User: The target is a bacterial type II toxin-antitoxin mRNA interferase toxin of the RelE/StbE family: MVETPRFRRMFRKHVRRDPALRVRIEQTLHLMSEDAFAPSLATHKLSGDLFGLLACSCGYDCRIISTIEVDDVAQQEVVLLLSIGTHEEVY

The starting design is an antibody Fv: VH: QVQLVQSGAEVKKPGASVKVSCKASGYDLTKYAMHWVRQAPGQGLEWMGYIISSLELAKYNEKFKGKATMTSDTSASTAYMELSSLRSDDTAVYYCARLHGDTDSFDYWGQGTTVTVSS VL: DIVMTQSPSTLSASVGDRVTITCKASQSISKHLAWYQQKPGKAPKLLISDASSLLSGVPSRFSGSGSGTEFTLTISSLQPDDFATYFCQQGYQLPLTFGQGTKLEIK

The predicted pose of the binder on its target:
Amino acid sequence: MVETPRFRRMFRKHVRRDPALRVRIEQTLHLMSEDAFAPSLATHKLSGDLFGLLACSCGYDCRIISTIEVDDVAQQEVVLLLSIGTHEEVY
Amino acid sequence: QVQLVQSGAEVKKPGASVKVSCKASGYDLTKYAMHWVRQAPGQGLEWMGYIISSLELAKYNEKFKGKATMTSDTSASTAYMELSSLRSDDTAVYYCARLHGDTDSFDYWGQGTTVTVSS
Amino acid sequence: DIVMTQSPSTLSASVGDRVTITCKASQSISKHLAWYQQKPGKAPKLLISDASSLLSGVPSRFSGSGSGTEFTLTISSLQPDDFATYFCQQGYQLPLTFGQGTKLEIK
């Protein structure tokens, strides 16, 4: 699982604004590292301007935007974390 | 209203590169992905990929990985597609197009940019 | 990749005729299908989204139907302006794909 610079910035911003979410977000990230499609994540495909990307839940009004890329060297799928925040912030 | 205006026709030699621009007006480029579609002479339409400006993310049709590079300049409301190592079979009309969020169909298209690759 | 196959590839018809163009998907795409009209030297124009929803400003003689794997575009009474090439496109998954086109010619 790979984090983009945007994801790291938005994670720090979101947690600073609402520190109570840090534990839930970190638990969500841990679960995603084991199975990006685990049922409790409610992972779904996006349409529109984010067509083909994935969203999952990290709590009330908390969304993680991701995509699956193939690592050409390892020839295996990698989850790339793109953004995190409220529905308005990520959509 | 929404308008996509592309750069003019280009004539290139094999091995060169070309950068096609697509200037968007009437909407915020950061709110919509910009797609690129090509049409070779007498052929159908092929989806090449898109760029999401807000995420600085491009995704490509596997067929065009390594051939096309998609970028944007949001301060200029302009998307770009660069084609590298041009070959004669890259001769085509290249369109930028916006995907409609509710229907996943292309509601606005640029006028097209003809790229001709010949020796 | 989802292959979109149109039939026929070329269709000759007269003004006033009713014509039907078929688009077949290699797997179910639910109703995520669009139809485009393209005239020579012009960009494609979106006619129908979600298999059957007519865009504003498109004449009512155009209609679309279908779901799953089979879809049709129907023009109930051809007008001179309708002679063009028609494409279907699936909006279900990446890569987005188009049918090969149907050229509608005057008889």

How does it sit on the toxin?

Model: Every structure and binding verdict here comes from a computed prediction, not a measurement. Numbering is sequential along each chain; antibody residues are marked VH or VL, and unmarked ones are the toxin's.

VH Tyr50, VH Leu99, VH Asp104, VL Leu94 and VL Leu96 gather around Phe51 on a toxin loop, with VH Ala33 against nearby Asp49. CDR-H2 also reaches Arg6 on a helix and Thr67, Glu69 and Leu82 on the strands.

User: VH Leu57 rests on Leu53 and Leu82, and VH Leu99 on Phe51. Can the VH Leu57Tyr + VH Leu99Gln variant out-bind the start, our first reference?

Model: No, it is predicted to fall far short. No reliable binding arrangement emerges. Both swaps bring polar groups to hydrophobic contacts, so either could be responsible.

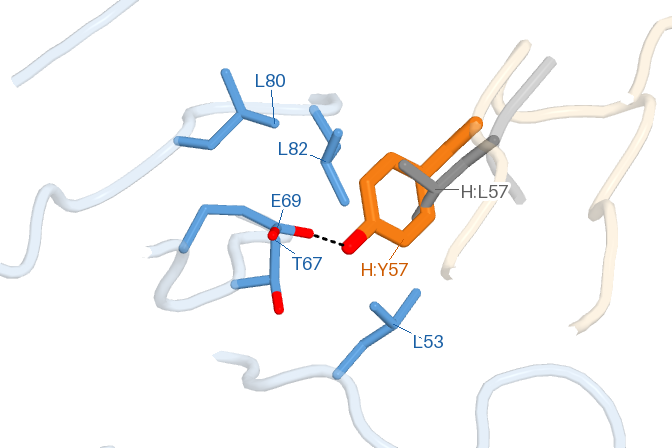
VH Leu57Tyr near Leu53, Leu80 and Leu82, with the old side chain gray, the new one orange and toxin residues blue. In every panel, a dashed line is a polar contact in that particular model; some don't hold up in repeat predictions, and the text doesn't count them.

User: VH Ala33 touches Asp49, while VH Asp104 touches Phe51 and hydrogen-bonds to the Gly48 backbone. Does VH Ala33Ser + VH Asp104Leu weaken or strengthen binding?

Model: It weakens predicted binding. The antibody's placement is too uncertain to show new contacts, and neither swap can be singled out.

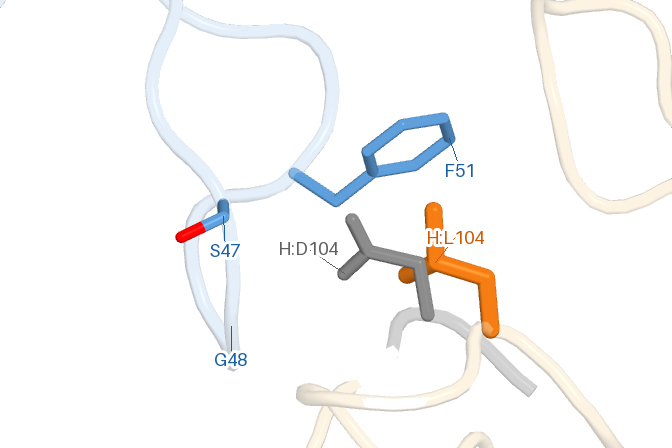
VH Asp104Leu beside Ser47, Gly48 and Phe51.

User: VL Gln93 only grazes Lys45 and Phe51. How does VL Gln93Thr affect the bound state?

Model: Its modelled stability is about the same. Threonine stays just as peripheral, which probably explains the tie. Elsewhere, VH Glu62 comes near the similarly charged Asp72. The swap is not kept.

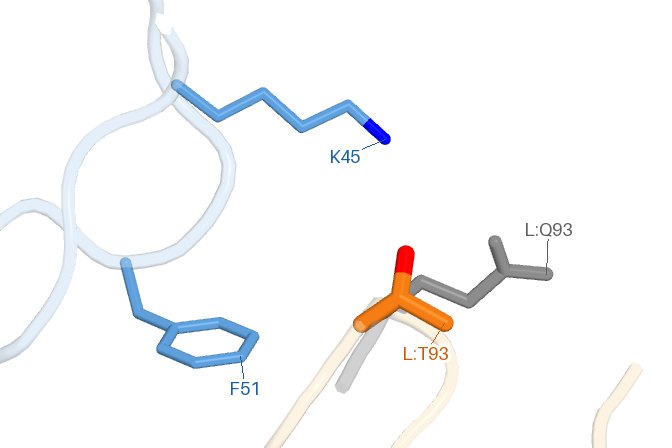
VL Gln93Thr with Lys45 and Phe51.

User: VH Asp104Tyr replaces the aspartate that meets Gly48 and Phe51. Is this variant a poorer binder?

Model: Yes, it is predicted to be far poorer, with no dependable fit. A large ring may be too bulky beside this loop.

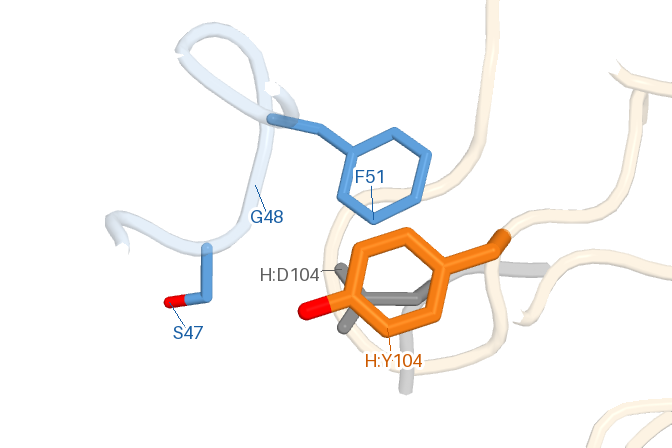
VH Asp104Tyr beside Ser47, Gly48 and Phe51.

User: VH Lys59 hydrogen-bonds to Thr67 and forms a salt bridge with Glu69. Can VH Lys59His out-bind the reference?

Model: No, computed binding falls far short, and the geometry is uncertain. Histidine is shorter and mostly neutral, so it probably cannot sustain the salt bridge.

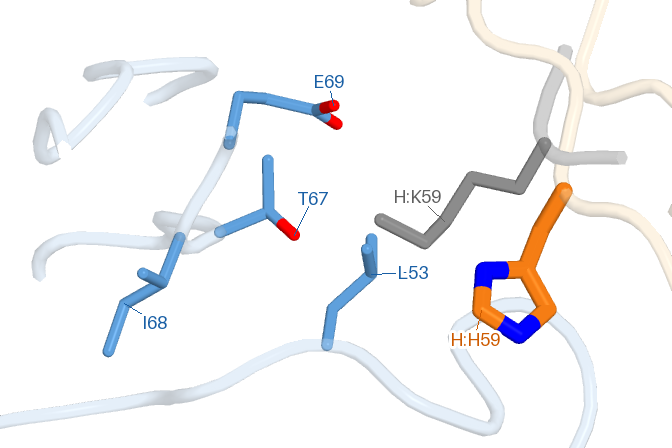
VH Lys59His with Leu53, Thr67, Ile68 and Glu69.

User: VL Leu96 lies against Phe51. Does VL Leu96Phe weaken or strengthen binding?

Model: Neither; predicted binding is steady. The ring still meets Phe51, and the VH Ala33 backbone gains a hydrogen bond to Asp49. However, VH Ile52 leaves Leu53, VH Leu99 leaves Phe51, and VH Asp104 loses its Gly48 bond. The changes seem to cancel, and the reference stays.

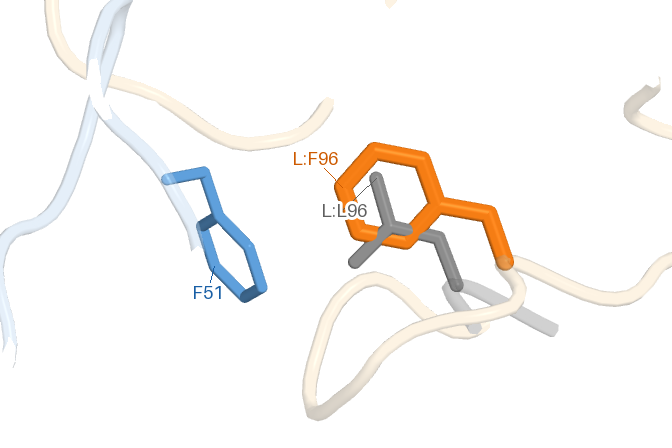
VL Leu96Phe next to Phe51.

User: VH Tyr32 makes only glancing contact with Asp49. How would you characterise the impact of VH Tyr32His?

Model: The modelled bound state is stabilised. Histidine sits against Asp49 and hydrogen-bonds to it, and the VH Ala33 backbone bonds to it too. The smaller ring probably places a donor where the carboxylate can reach it. This becomes the reference.

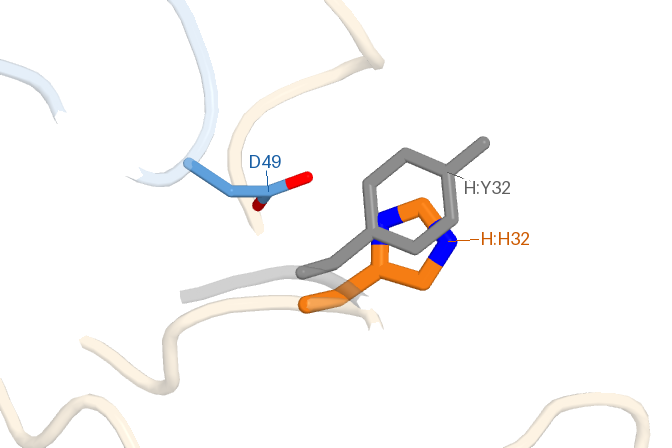
VH Tyr32His next to Asp49.

User: VH Ala33 now touches and bonds to Asp49, while VL Tyr92 brushes Phe51. Is VH Ala33Val + VL Tyr92Phe a poorer binder?

Model: Yes, far poorer in the prediction, which settles on no clear arrangement. Branched valine might crowd Asp49, but the VL swap could also contribute.

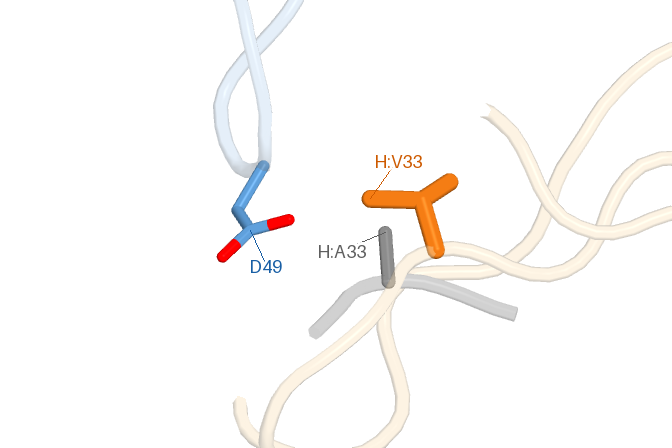
VH Ala33Val next to Asp49.

User: VH Lys59 holds Thr67 and Glu69, and VL Gly91 scarcely reaches Phe51. Can VH Lys59Ser + VL Gly91Val out-bind the reference?

Model: No, it is expected to fall far short, and its contacts cannot be read reliably. Serine lacks lysine's reach and charge, while valine adds bulk near Phe51; either may hurt.

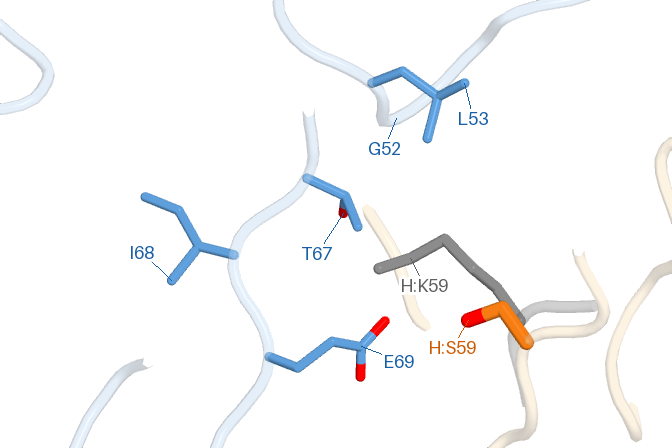
VH Lys59Ser with Leu53, Thr67 and Glu69.

User: VH Lys31 skims Asp49, and VH Leu57 rests on Leu53 and Leu82. Does VH Lys31Asn + VH Leu57Phe weaken or strengthen binding?

Model: It strengthens predicted binding, and both swaps join the reference. Asparagine remains marginal, while phenylalanine keeps leucine's partners and adds Thr67 and Leu80. Salt bridges also form from VH Glu56 to Arg9 and from VH Lys65 to Glu69. Fuller coverage of the hydrophobic patch is a plausible reason, though the swaps are not tested apart.

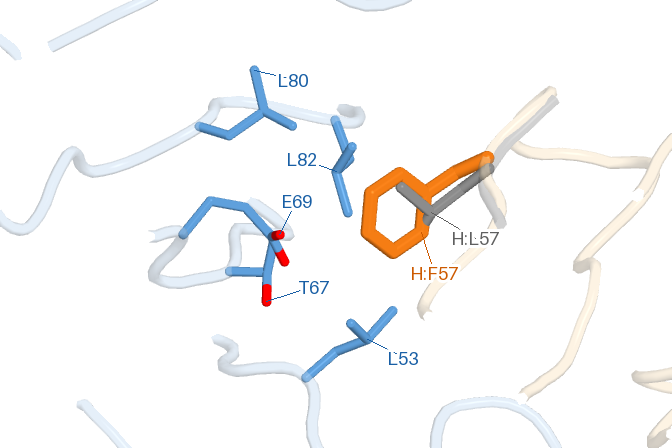
VH Leu57Phe with Leu53, Thr67, Leu80 and Leu82.

User: VH Ala33 sits on Asp49 and bonds to it, and the VH Ser54 backbone bonds to Arg6. What does VH Ala33Gly + VH Ser54Thr do to the bound state?

Model: It is predicted to destabilise it. Threonine keeps the Arg6 bond, but glycine hardly reaches Asp49. Packing is also lost between VH His32 and Asp49 and between VH Tyr50 and Phe51, although VH Leu55 gains Leu50 and VH Lys59 bonds to the Ile68 backbone. Losing alanine's methyl may loosen the loop, but threonine's role remains open.

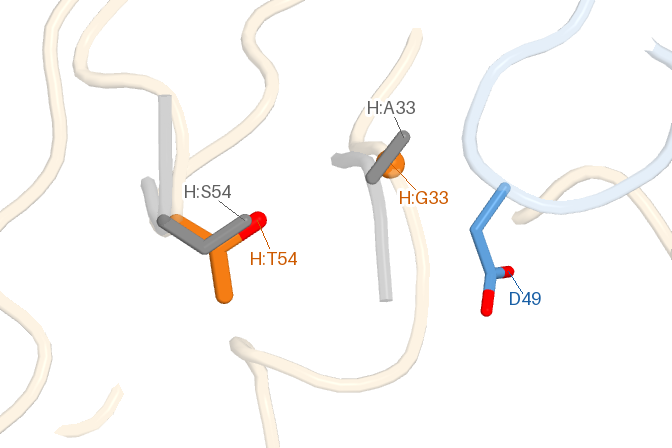
VH Ala33Gly + VH Ser54Thr, shown with Asp49.

User: VH Glu56 pairs with Arg9, and VH Lys59 with Thr67 and Glu69. Is VH Glu56Tyr + VH Lys59Ile a poorer binder?

Model: Yes, it is computed to be far poorer. Tyrosine finds no lasting partner, and isoleucine leans on Leu53. New packing of VH Ile52 on Leu53 and VH Leu55 on Arg6 apparently cannot replace the lost salt bridges.

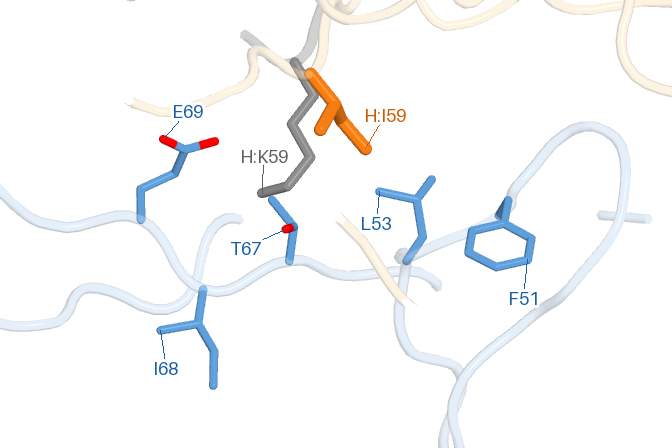
VH Lys59Ile with Phe51, Leu53, Thr67 and Glu69.

User: VH Asn31 only brushes Asp49. Can VH Asn31Gln out-bind the reference?

Model: No, the prediction is a tie. Glutamine is equally peripheral, so its extra length probably matters little. Asparagine stays.

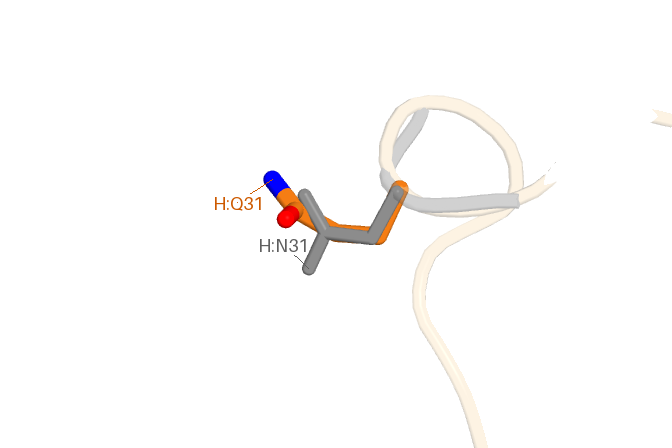
VH Asn31Gln, with no toxin residue near enough to draw.

User: VH Ile52 touches Leu50, and VH Asp104 meets Gly48 and Phe51. Does VH Ile52Val + VH Asp104Asn weaken or strengthen binding?

Model: Neither; modelled binding is steady, and the pair is not kept. Valine retains Leu50, and asparagine retains Phe51 without the Gly48 bond. VH Tyr50 and VL Leu96 lose their packing against Phe51, so the contacts do not fully explain the tie.

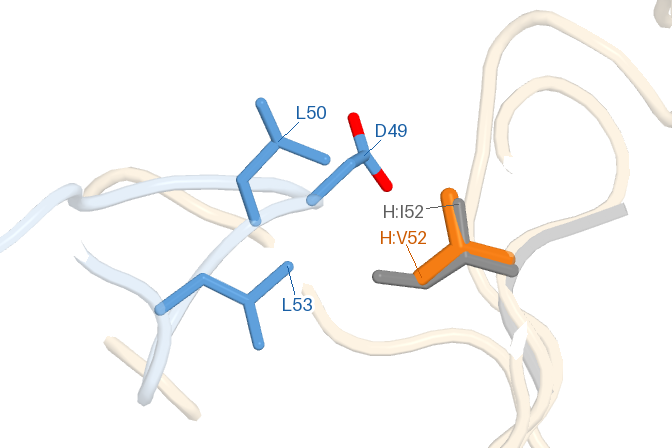
VH Ile52Val with Asp49, Leu50 and Leu53.

User: VH His32 lies against Asp49 and bonds to it. How does the reversal VH His32Tyr affect the bound state?

Model: The modelled complex is destabilised. Tyrosine only grazes Asp49, and VH Ala33 loses both its bond and its packing there. This suggests histidine also helps seat its neighbour.

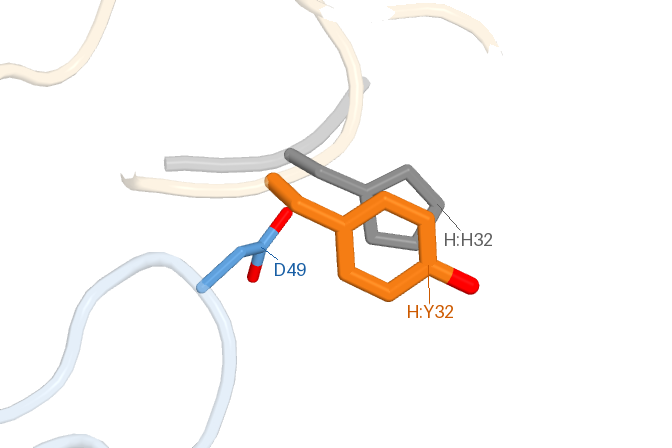
VH His32Tyr next to Asp49.

User: VH Leu99 rests against Phe51. Is VH Leu99Gln, on its own, a poorer binder than the reference?

Model: Yes, predicted binding is far poorer. Glutamine bonds to the Gly48 backbone instead of touching Phe51, and VH His32 loses its Asp49 bond. This spot seems to need a nonpolar side chain, which could also explain the earlier result with VH Leu57Tyr.

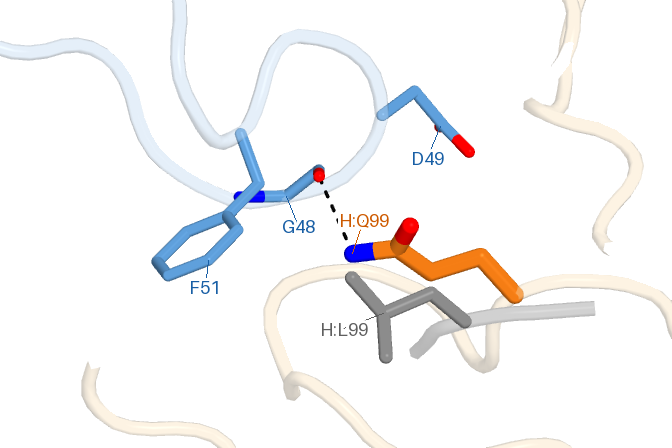
VH Leu99Gln with Gly48, Asp49 and Phe51.

User: VH Asp104 still bonds to Gly48 and touches Phe51. Can VH Asp104Val out-bind the reference?

Model: Yes, it is predicted to, and the swap is kept. Valine gives up the Gly48 bond but stays against Phe51, while VH Lys59 gains a bond to the Ile68 backbone. A compact nonpolar group probably suits the ring better than a charge does. Tyrosine, and perhaps leucine in its paired variant, may be too large.

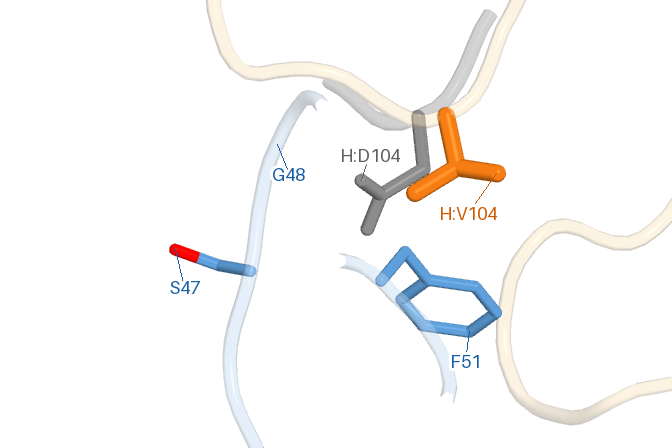
VH Asp104Val beside Ser47, Gly48 and Phe51.

User: Which variant ranks highest overall?

Model: VH Lys31Asn + VH Tyr32His + VH Leu57Phe + VH Asp104Val, which has a confidently modelled interface and is predicted to bind far better than the start: VH: QVQLVQSGAEVKKPGASVKVSCKASGYDLTNHAMHWVRQAPGQGLEWMGYIISSLEFAKYNEKFKGKATMTSDTSASTAYMELSSLRSDDTAVYYCARLHGDTVSFDYWGQGTTVTVSS VL: DIVMTQSPSTLSASVGDRVTITCKASQSISKHLAWYQQKPGKAPKLLISDASSLLSGVPSRFSGSGSGTEFTLTISSLQPDDFATYFCQQGYQLPLTFGQGTKLEIK

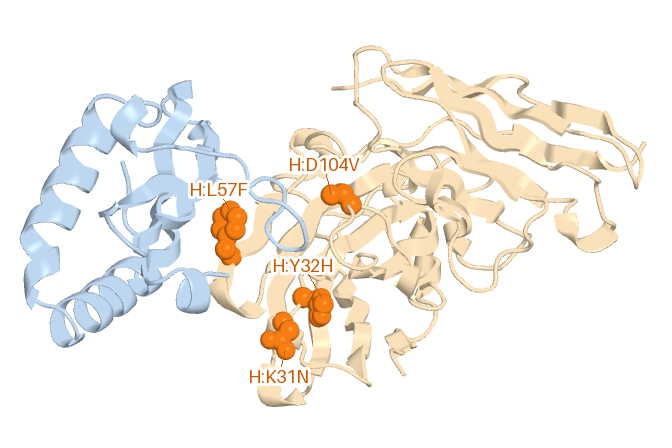
The whole final complex, with the toxin pale blue, the antibody pale orange and side chains that differ from the start as orange spheres.

User: What does this toxin want from a binder?

Model: The predictions favor a snug, mostly nonpolar cradle for the Phe51 loop. VH Tyr50, VH Val104, VL Leu94 and VL Leu96 surround the ring, with VH Leu99 against Gly48 in the final model. For Asp49, they favor hydrogen bonds from VH His32 and the backbone of a small VH Ala33.

Beyond that loop, they favor the long, positive VH Lys59 at Thr67 and Glu69. Paired swaps also support aromatic VH Phe57 over Leu53, Leu80 and Leu82, and acidic VH Glu56 opposite Arg9.

They argue against tyrosine at VH 32 or VH 104, polar glutamine at VH 99, and removing the lysine at VH 59. Replacing VH Ala33 also looks risky, though that evidence comes only from paired swaps.